Q: Which surface of the target does the binder cover?

A: A mostly helical face of the acyl carrier protein from Mycoplasmopsis, with hydrophobic side chains bordered by charged ones. The binder is a nanobody. All structures and outcomes here are computed rather than measured.

Q: The target sequence is: MDRNKIKDIVVARLEKISKKKITPESSLEELKIDSLSLAELIYETELEFKIRIEDEALLKIKTVNNVIDTILNAKKN

The starting nanobody, our initial template, is: QVQLQESGGGLVQAGGSLRLSCAASGGSNGLFLMAWFRQAPGKAREFAAGIRVRSGGTDYEDSVKGRFTISRDNAKNTMYLQMNSLKPEDTAVYYCAASNDFRALFNYSVEDMHYWGKGTQVTVSS

Structure prediction before any mutation:
């Protein structure tokens, strides 16, 4: 799967949730996205990309780039 | 939103067993972590046992390891705590808690729990 395509989808979803302009370097904490919205993003992402994100991988997510890389590296269902 | 309801508490003799239940309702999609905390008289609320909703992985506070077993029935959205070989120092109010924050995985702090039950009393007599 193409990283730029994943980036565009993730950025668009996060901009919708946060109502802010987002770059791949943006910090999820600084965007002040509530935990429920992030949880829903994760579950929706797993469904759309047909992947499973491991708990250990979720812990490493701090930035938008981390979300993108996590999707790229996740195991296919 | 998410509502948690505990049951199964009571009075038991030392060496006995109890099984606590925590039913989750009200839109439990997006939960990552469920846990049991306990609060003994005059003490802070402390982690006892936790389960990661998605993987089923578990963690225990050292004083309950080998005696307590946490489990979850995904179909019923219900978490259980099997407490065996109970001691008087296990006397506490036991609270069900849950988090929708994946950043709380493996870190069972009170501050990271978003939903709490009302608690159920467990009293262990000697």
């Amino acid at each position: 799967m193409d990283r730029n395509k994943i980036k565009d989808i993730v950025v668009a979803r996060l901009e919708k949730i946060s109502k802010k302009k987002i770059t791949p370097e943006s910090s999820l904490e600084e965007l002040k996205i509530d935990s429920l919205s992030l949880a829903e993003l994760i579950y929706e992402t797993e469904l759309e990309f047909k992947i499973r994100i491991e708990d250990e991988a979720l812990l490493k997510i701090k930035t938008v780039n981390n979300v993108i890389d996590t999707i790229l590296n996740a195991k296919k269902n | 939103q998410v509502q948690l309801q505990e049951s199964g508490g009571g009075l038991v003799q030392a060496g006995g067993s109890l099984r606590l239940s925590c039913a989750a309702s009200g839109g439990s999609n997006g939960l990552f972590l469920m846990a049991w905390f306990r609060q003994a008289p005059g003490k802070a609320r402390e982690f006892a046992a936790g389960i990661r909703v998605r993987s089923g992985g578990t963690d225990y506070e050292d004083s309950v390891k080998g005696r307590f077993t946490i489990s979850r029935d995904n179909a019923k959205n219900t978490m259980y705590l099997q407490m065996n070989s109970l001691k008087p120092e296990d006397t506490a109010v036991y609270y069900c808690a849950a988090s929708n924050d994946f950043r709380a995985l493996f870190n069972y702090s009170v501050e990271d729990m978003h939903y709490w039950g009302k608690g159920t009393q467990v009293t262990v007599s000697s």

Where do they meet?

A: Numbering each chain sequentially, the binder's Phe32 in CDR1 rests against target Ala39, Ile42, Tyr43 and Leu58. Arg54 in CDR2 forms salt bridges with target Glu46 and Asp55. CDR3 stretches from target Ser35 to Leu59.

Q: How do the binder substitutions leucine 31 to proline and leucine 105 to glutamate affect binding?

A: Predicted favourability drops sharply, and no reliable pose emerges. Leu31 in CDR1 made a backbone hydrogen bond to target Tyr43, which proline could disturb. Leu105 in CDR3 lay against target Asp55 and Leu58, where a negative charge may be unwelcome.

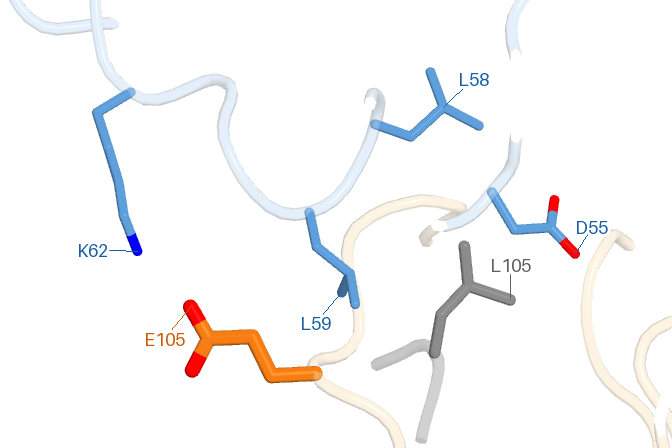
Leucine 105 to glutamate, overlaid on the earlier pose near target Asp55 and Leu58, with the old side chain gray, the new orange and the target blue. Throughout, dashed lines are the polar contacts of just the one model drawn; only those that persist from model to model count as bonds in the text.

Q: What happens with asparagine 29 to serine, asparagine 100 to histidine and histidine 114 to asparagine?

A: Predicted binding increases, and this becomes the template. His100 in CDR3 keeps asparagine's hydrogen bond to target Ser35 and its packing against Ser35 and Leu36. Position 29 stays clear of the target, and 114 still grazes Ser35. The contacts do not explain the gain.

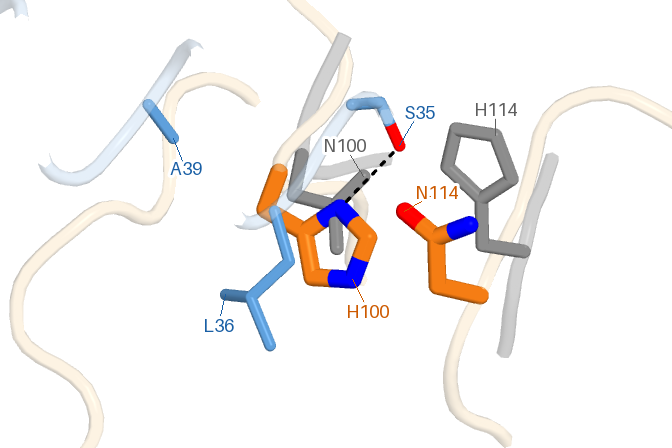
Asparagine 100 to histidine and histidine 114 to asparagine, with target Ser35 and Leu36.

Q: Are glycine 30 to phenylalanine, serine 55 to isoleucine and phenylalanine 102 to valine favourable?

A: No, they are predicted to be unfavourable. Phe30 and Ile55 turn glancing contacts into packing, against target Glu40 and Tyr43 and target Arg52 and Asp55 respectively. But Val102 only brushes target Leu58, where phenylalanine packed, and the binder's Leu31, Phe32 and Arg54 all lose hold of Tyr43. These losses may outweigh the additions.

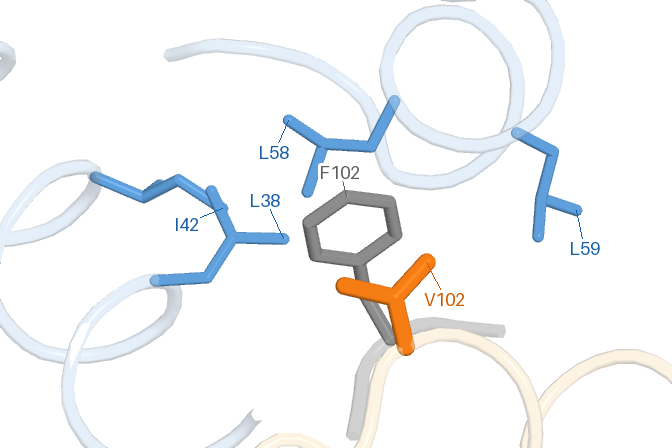
Phenylalanine 102 to valine, with target Ile42, Leu58 and Leu59.

Q: Do glycine 30 to leucine and serine 55 to glutamate make a weaker or stronger partner?

A: Much weaker, the model suggests, and the pose changes. Leu30 now meets target Leu59, and Glu55 hydrogen-bonds to target Ser35. The binder's Ser55 sat beside target Asp55, so charge repulsion may contribute.

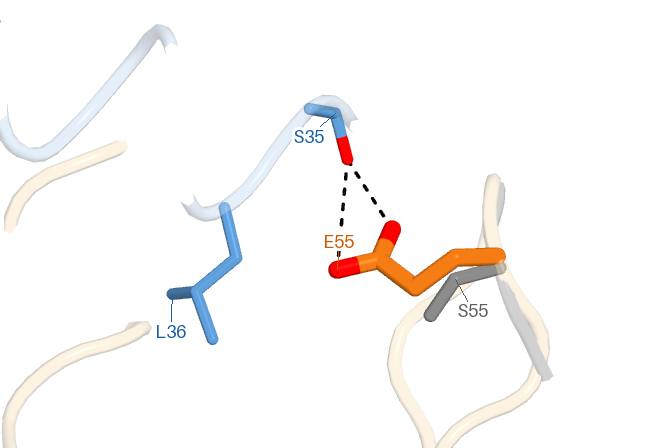
Serine 55 to glutamate near target Ser35 and Leu36, with the old binder overlaid on the new pose.

Q: Will histidine 100 to lysine with aspartate 101 to serine bind worse?

A: Yes, far worse by prediction, with no dependable pose. Both original residues contacted target Ser35. Flexible lysine may not reproduce histidine's hydrogen bond, and serine removes a charge, but their effects cannot be separated.

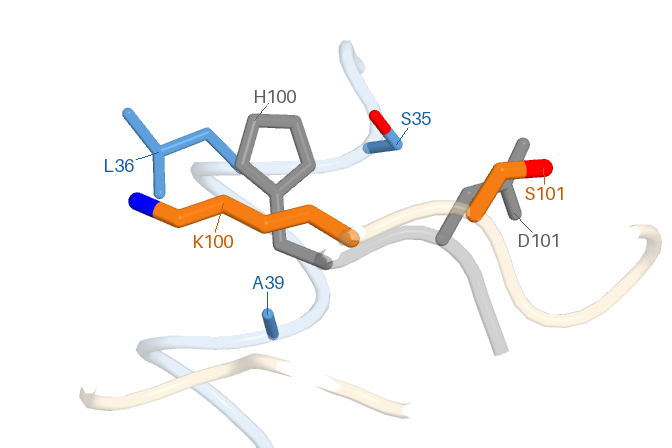
Histidine 100 to lysine and aspartate 101 to serine, overlaid on the earlier pose near target Ser35 and Leu36.

Q: Are leucine 31 to valine, arginine 54 to lysine and phenylalanine 106 to leucine worth keeping?

A: No, predicted binding declines steeply and the pose is uncertain. Leu31 bonded to target Tyr43, and Phe106 touched target Leu59. Arg54 joined target Glu46, Asp55 and the backbone of Ile53. Lysine keeps the charge but lacks arginine's broad, branched tip, so it may not reach all these partners.

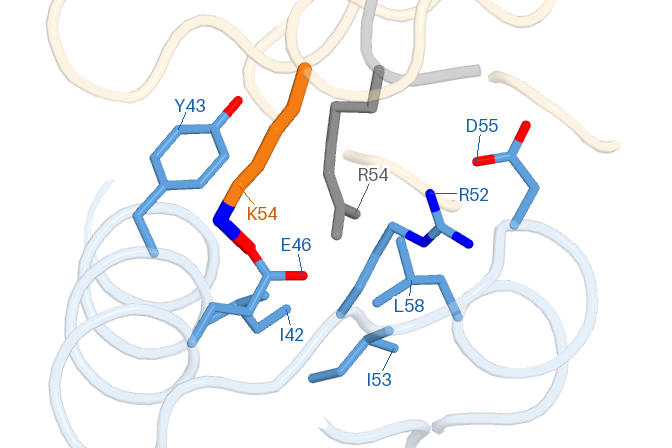
Arginine 54 to lysine, with target Glu46, Ile53 and Asp55.

Q: How does binding respond to glycine 30 to aspartate and phenylalanine 32 to threonine?

A: Its computed favourability falls greatly, leaving no convincing pose. Threonine is probably too small to replace Phe32's ring in the hydrophobic patch, while aspartate puts a negative charge near target Glu40, where glycine had no side chain.

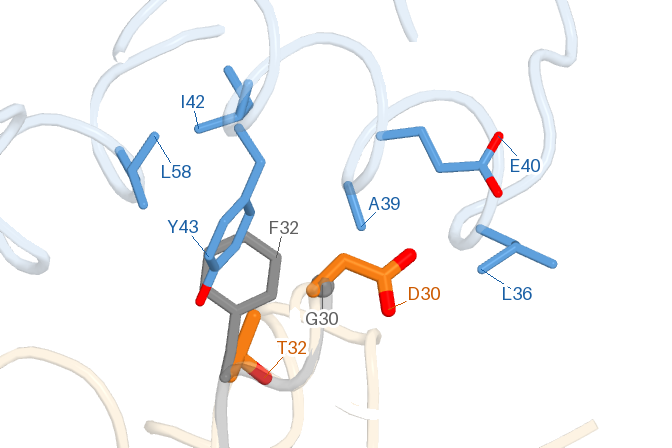
Phenylalanine 32 to threonine and glycine 30 to aspartate, overlaid on the earlier pose near target Glu40, Ile42 and Tyr43.

Q: Suppose glycine 30 to valine comes with phenylalanine 106 to leucine. What happens?

A: Modelled binding increases, and both enter the template. Glycine skimmed target Ala39 and Tyr43; Val30 lightly touches Leu36, Ala39 and Glu40, and may steady CDR1. Leu106 keeps the packing on target Leu59, so it probably did not cause the earlier drop alongside Lys54.

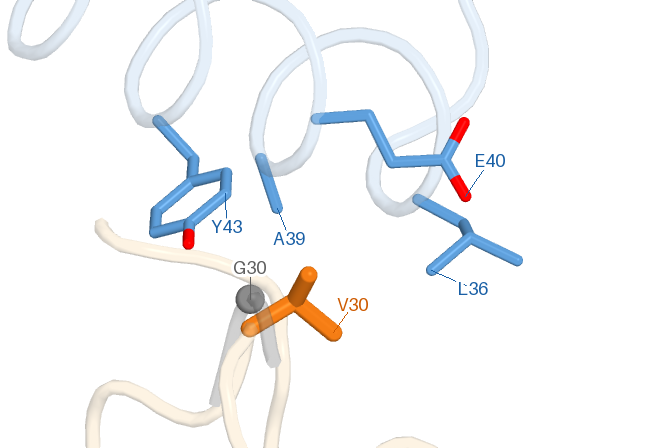
Glycine 30 to valine, with target Leu36, Ala39 and Glu40.

Q: Is arginine 54 to isoleucine with asparagine 114 to threonine a favourable change?

A: No, it is predicted to be very unfavourable, and no pose is trustworthy. Isoleucine cannot form salt bridges with target Glu46 and Asp55. Asn114 hardly reached target Ser35, making the lost arginine the likelier cause.

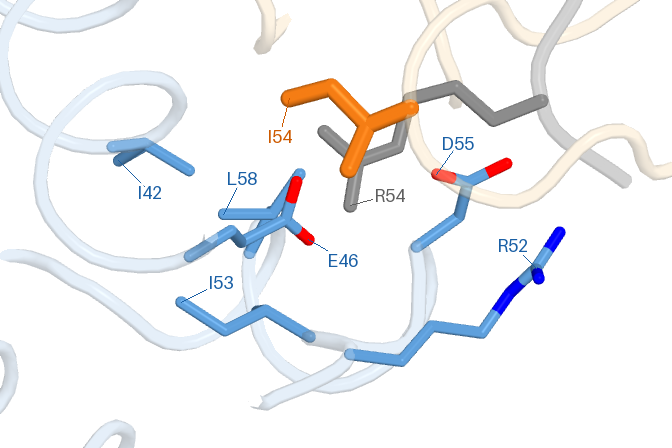
Arginine 54 to isoleucine, with target Glu46, Ile53 and Asp55.

Q: Is the variant with arginine 54 to tyrosine and histidine 100 to tyrosine weaker or stronger?

A: Far weaker, it appears from the prediction, with no settled pose. Tyrosine offers no positive charge to target Glu46 and Asp55, and at 100 it may be too long for histidine's place beside target Ser35.

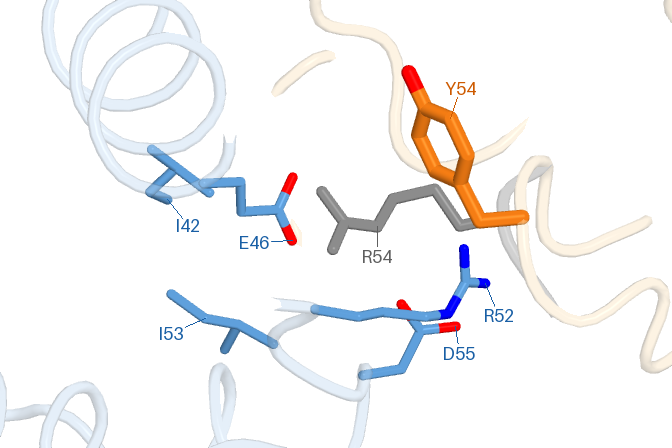
Arginine 54 to tyrosine, overlaid on the earlier pose near target Glu46 and Asp55.

Q: Do phenylalanine 32 to proline and phenylalanine 102 to isoleucine worsen binding?

A: Yes, severely in the model, which cannot place the binder reliably. Both rings lay against target Ile42 and Leu58. Removing them together may leave this patch poorly covered, and proline could also distort CDR1.

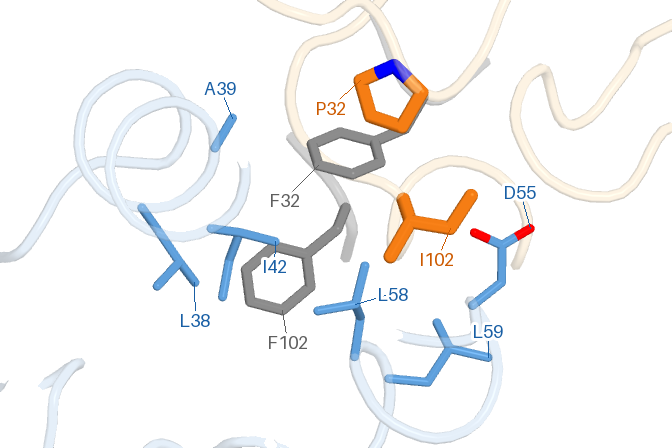
Phenylalanine 102 to isoleucine and phenylalanine 32 to proline, with target Ala39, Ile42 and Leu58.

Q: Would the binder's arginine 52 to proline and arginine 54 to leucine be worth adopting?

A: No, predicted binding declines heavily and the binder docks differently. Position 52 moves from the edge of target Asp55 to Asp34 and Ser35. Leu54 trades salt bridges for packing on target Leu28, Leu38 and Ile61, suggesting that Arg54 helps set the orientation.

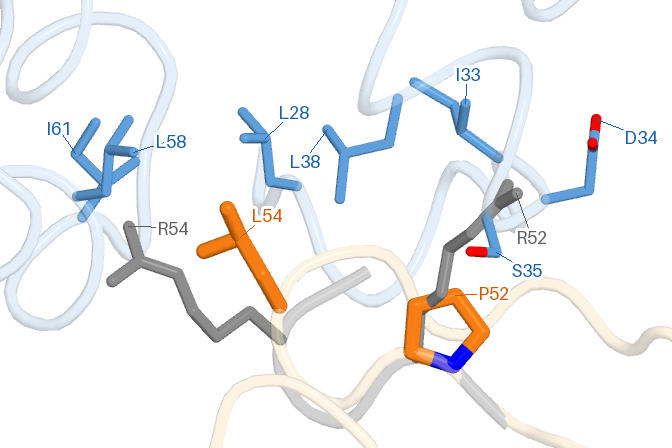
Arginine 54 to leucine and arginine 52 to proline near target Leu28, Ser35 and Leu38, with the old binder overlaid on the new pose.

Q: What is the effect of aspartate 101 to glycine, leucine 105 to isoleucine and leucine 106 to arginine?

A: Predicted favourability plunges, with no credible pose. Glycine removes a side chain from target Ser35, isoleucine changes the shape against Asp55 and Leu59, and arginine brings charge to hydrophobic Leu59. Any could contribute.

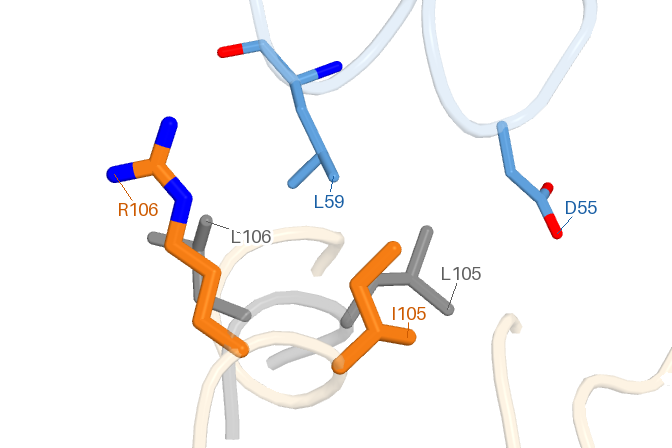
Leucine 106 to arginine and leucine 105 to isoleucine, overlaid on the earlier pose near target Asp55 and Leu59.

Q: What follows from phenylalanine 102 to isoleucine with aspartate 112 to threonine?

A: Binding is expected to increase, and this step updates the template. Position 102 shifts from target Leu38, Ile42 and Leu58 to Leu58 and Leu59, while the binder's Leu105 leaves Leu59. Neither residue at 112 makes steady contact. Isoleucine may suit the leucine pair, though the credit is uncertain. Its tolerance here points to Pro32 in the earlier pairing.

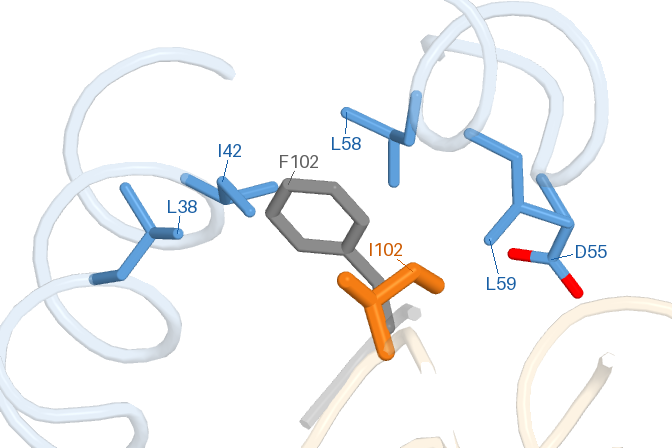
Phenylalanine 102 to isoleucine, with target Ile42, Leu58 and Leu59.

Q: Are arginine 103 to alanine and tyrosine 108 to isoleucine favourable?

A: They are about neutral by prediction, so the template stands. Arg103 only grazed target Leu59, and Tyr108 and both replacements lack steady contact. Elsewhere, the binder's Ser29 takes over from Val30 and Leu31 at target Tyr43, Phe32 leaves Ile42, and Leu105 regains Leu59.

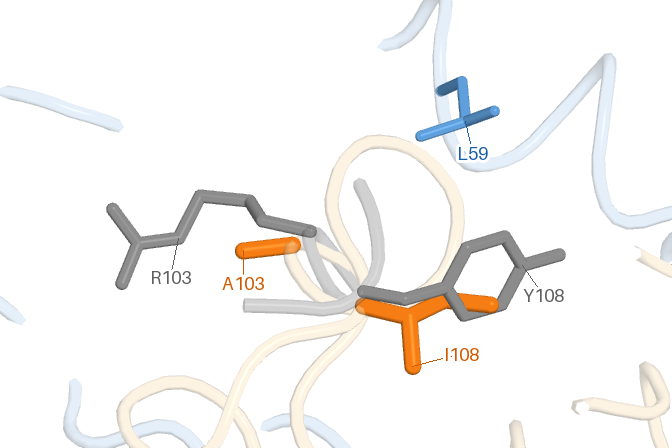
Arginine 103 to alanine and tyrosine 108 to isoleucine, with target Leu59.

Q: Do serine 55 to phenylalanine and aspartate 101 to glutamate give a weaker or stronger partner?

A: Weaker, the prediction indicates. Phe55 spreads across target Arg52 to Asp55, which serine scarcely reached, and Glu101 retains the contact with Ser35. Despite gains by the binder's Ser29 and Ile102, its residues 30 to 32 lose target Tyr43. As with Ile55, added bulk may tilt the binder.

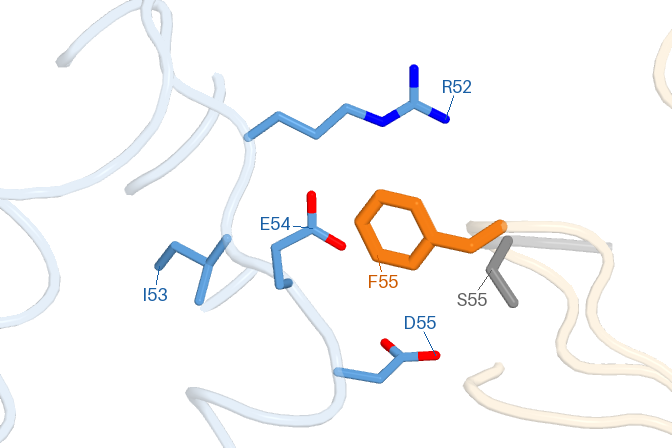
Serine 55 to phenylalanine, with target Arg52, Ile53, Glu54 and Asp55.

Q: Which design is best overall?

A: The template carrying Ser29, Val30, His100, Ile102, Leu106, Thr112 and Asn114. It is predicted to bind far better than the start, with a confidently modelled interface.

Its sequence is: QVQLQESGGGLVQAGGSLRLSCAASGGSSVLFLMAWFRQAPGKAREFAAGIRVRSGGTDYEDSVKGRFTISRDNAKNTMYLQMNSLKPEDTAVYYCAASHDIRALLNYSVETMNYWGKGTQVTVSS

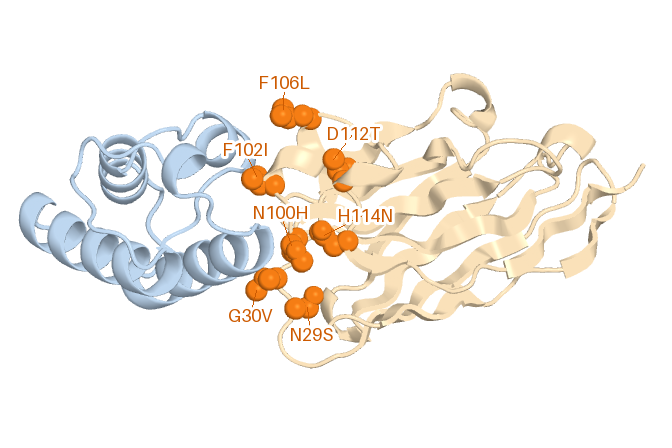
The final complex, with the target pale blue, the binder pale orange and side chains that differ from the start as orange spheres.

Q: What does this target want from a binder?

A: The predictions favour arginine at 54, bridging target Glu46 and Asp55, and phenylalanine at 32, covering Ala39, Ile42, Tyr43 and Leu58. Compact Val30 and the backbone of Leu31 complete the hold on Tyr43. Polar His100 and Asp101 suit target Ser35, while aliphatic residues at 102, 105 and 106 cover Asp55, Leu58 and Leu59.

They disfavour replacing Arg54, even with lysine, as well as larger residues at binder position 55, proline at 31 or 32, and charge at 30, 105 or 106. Every substitution came with others, so these preferences remain inferences.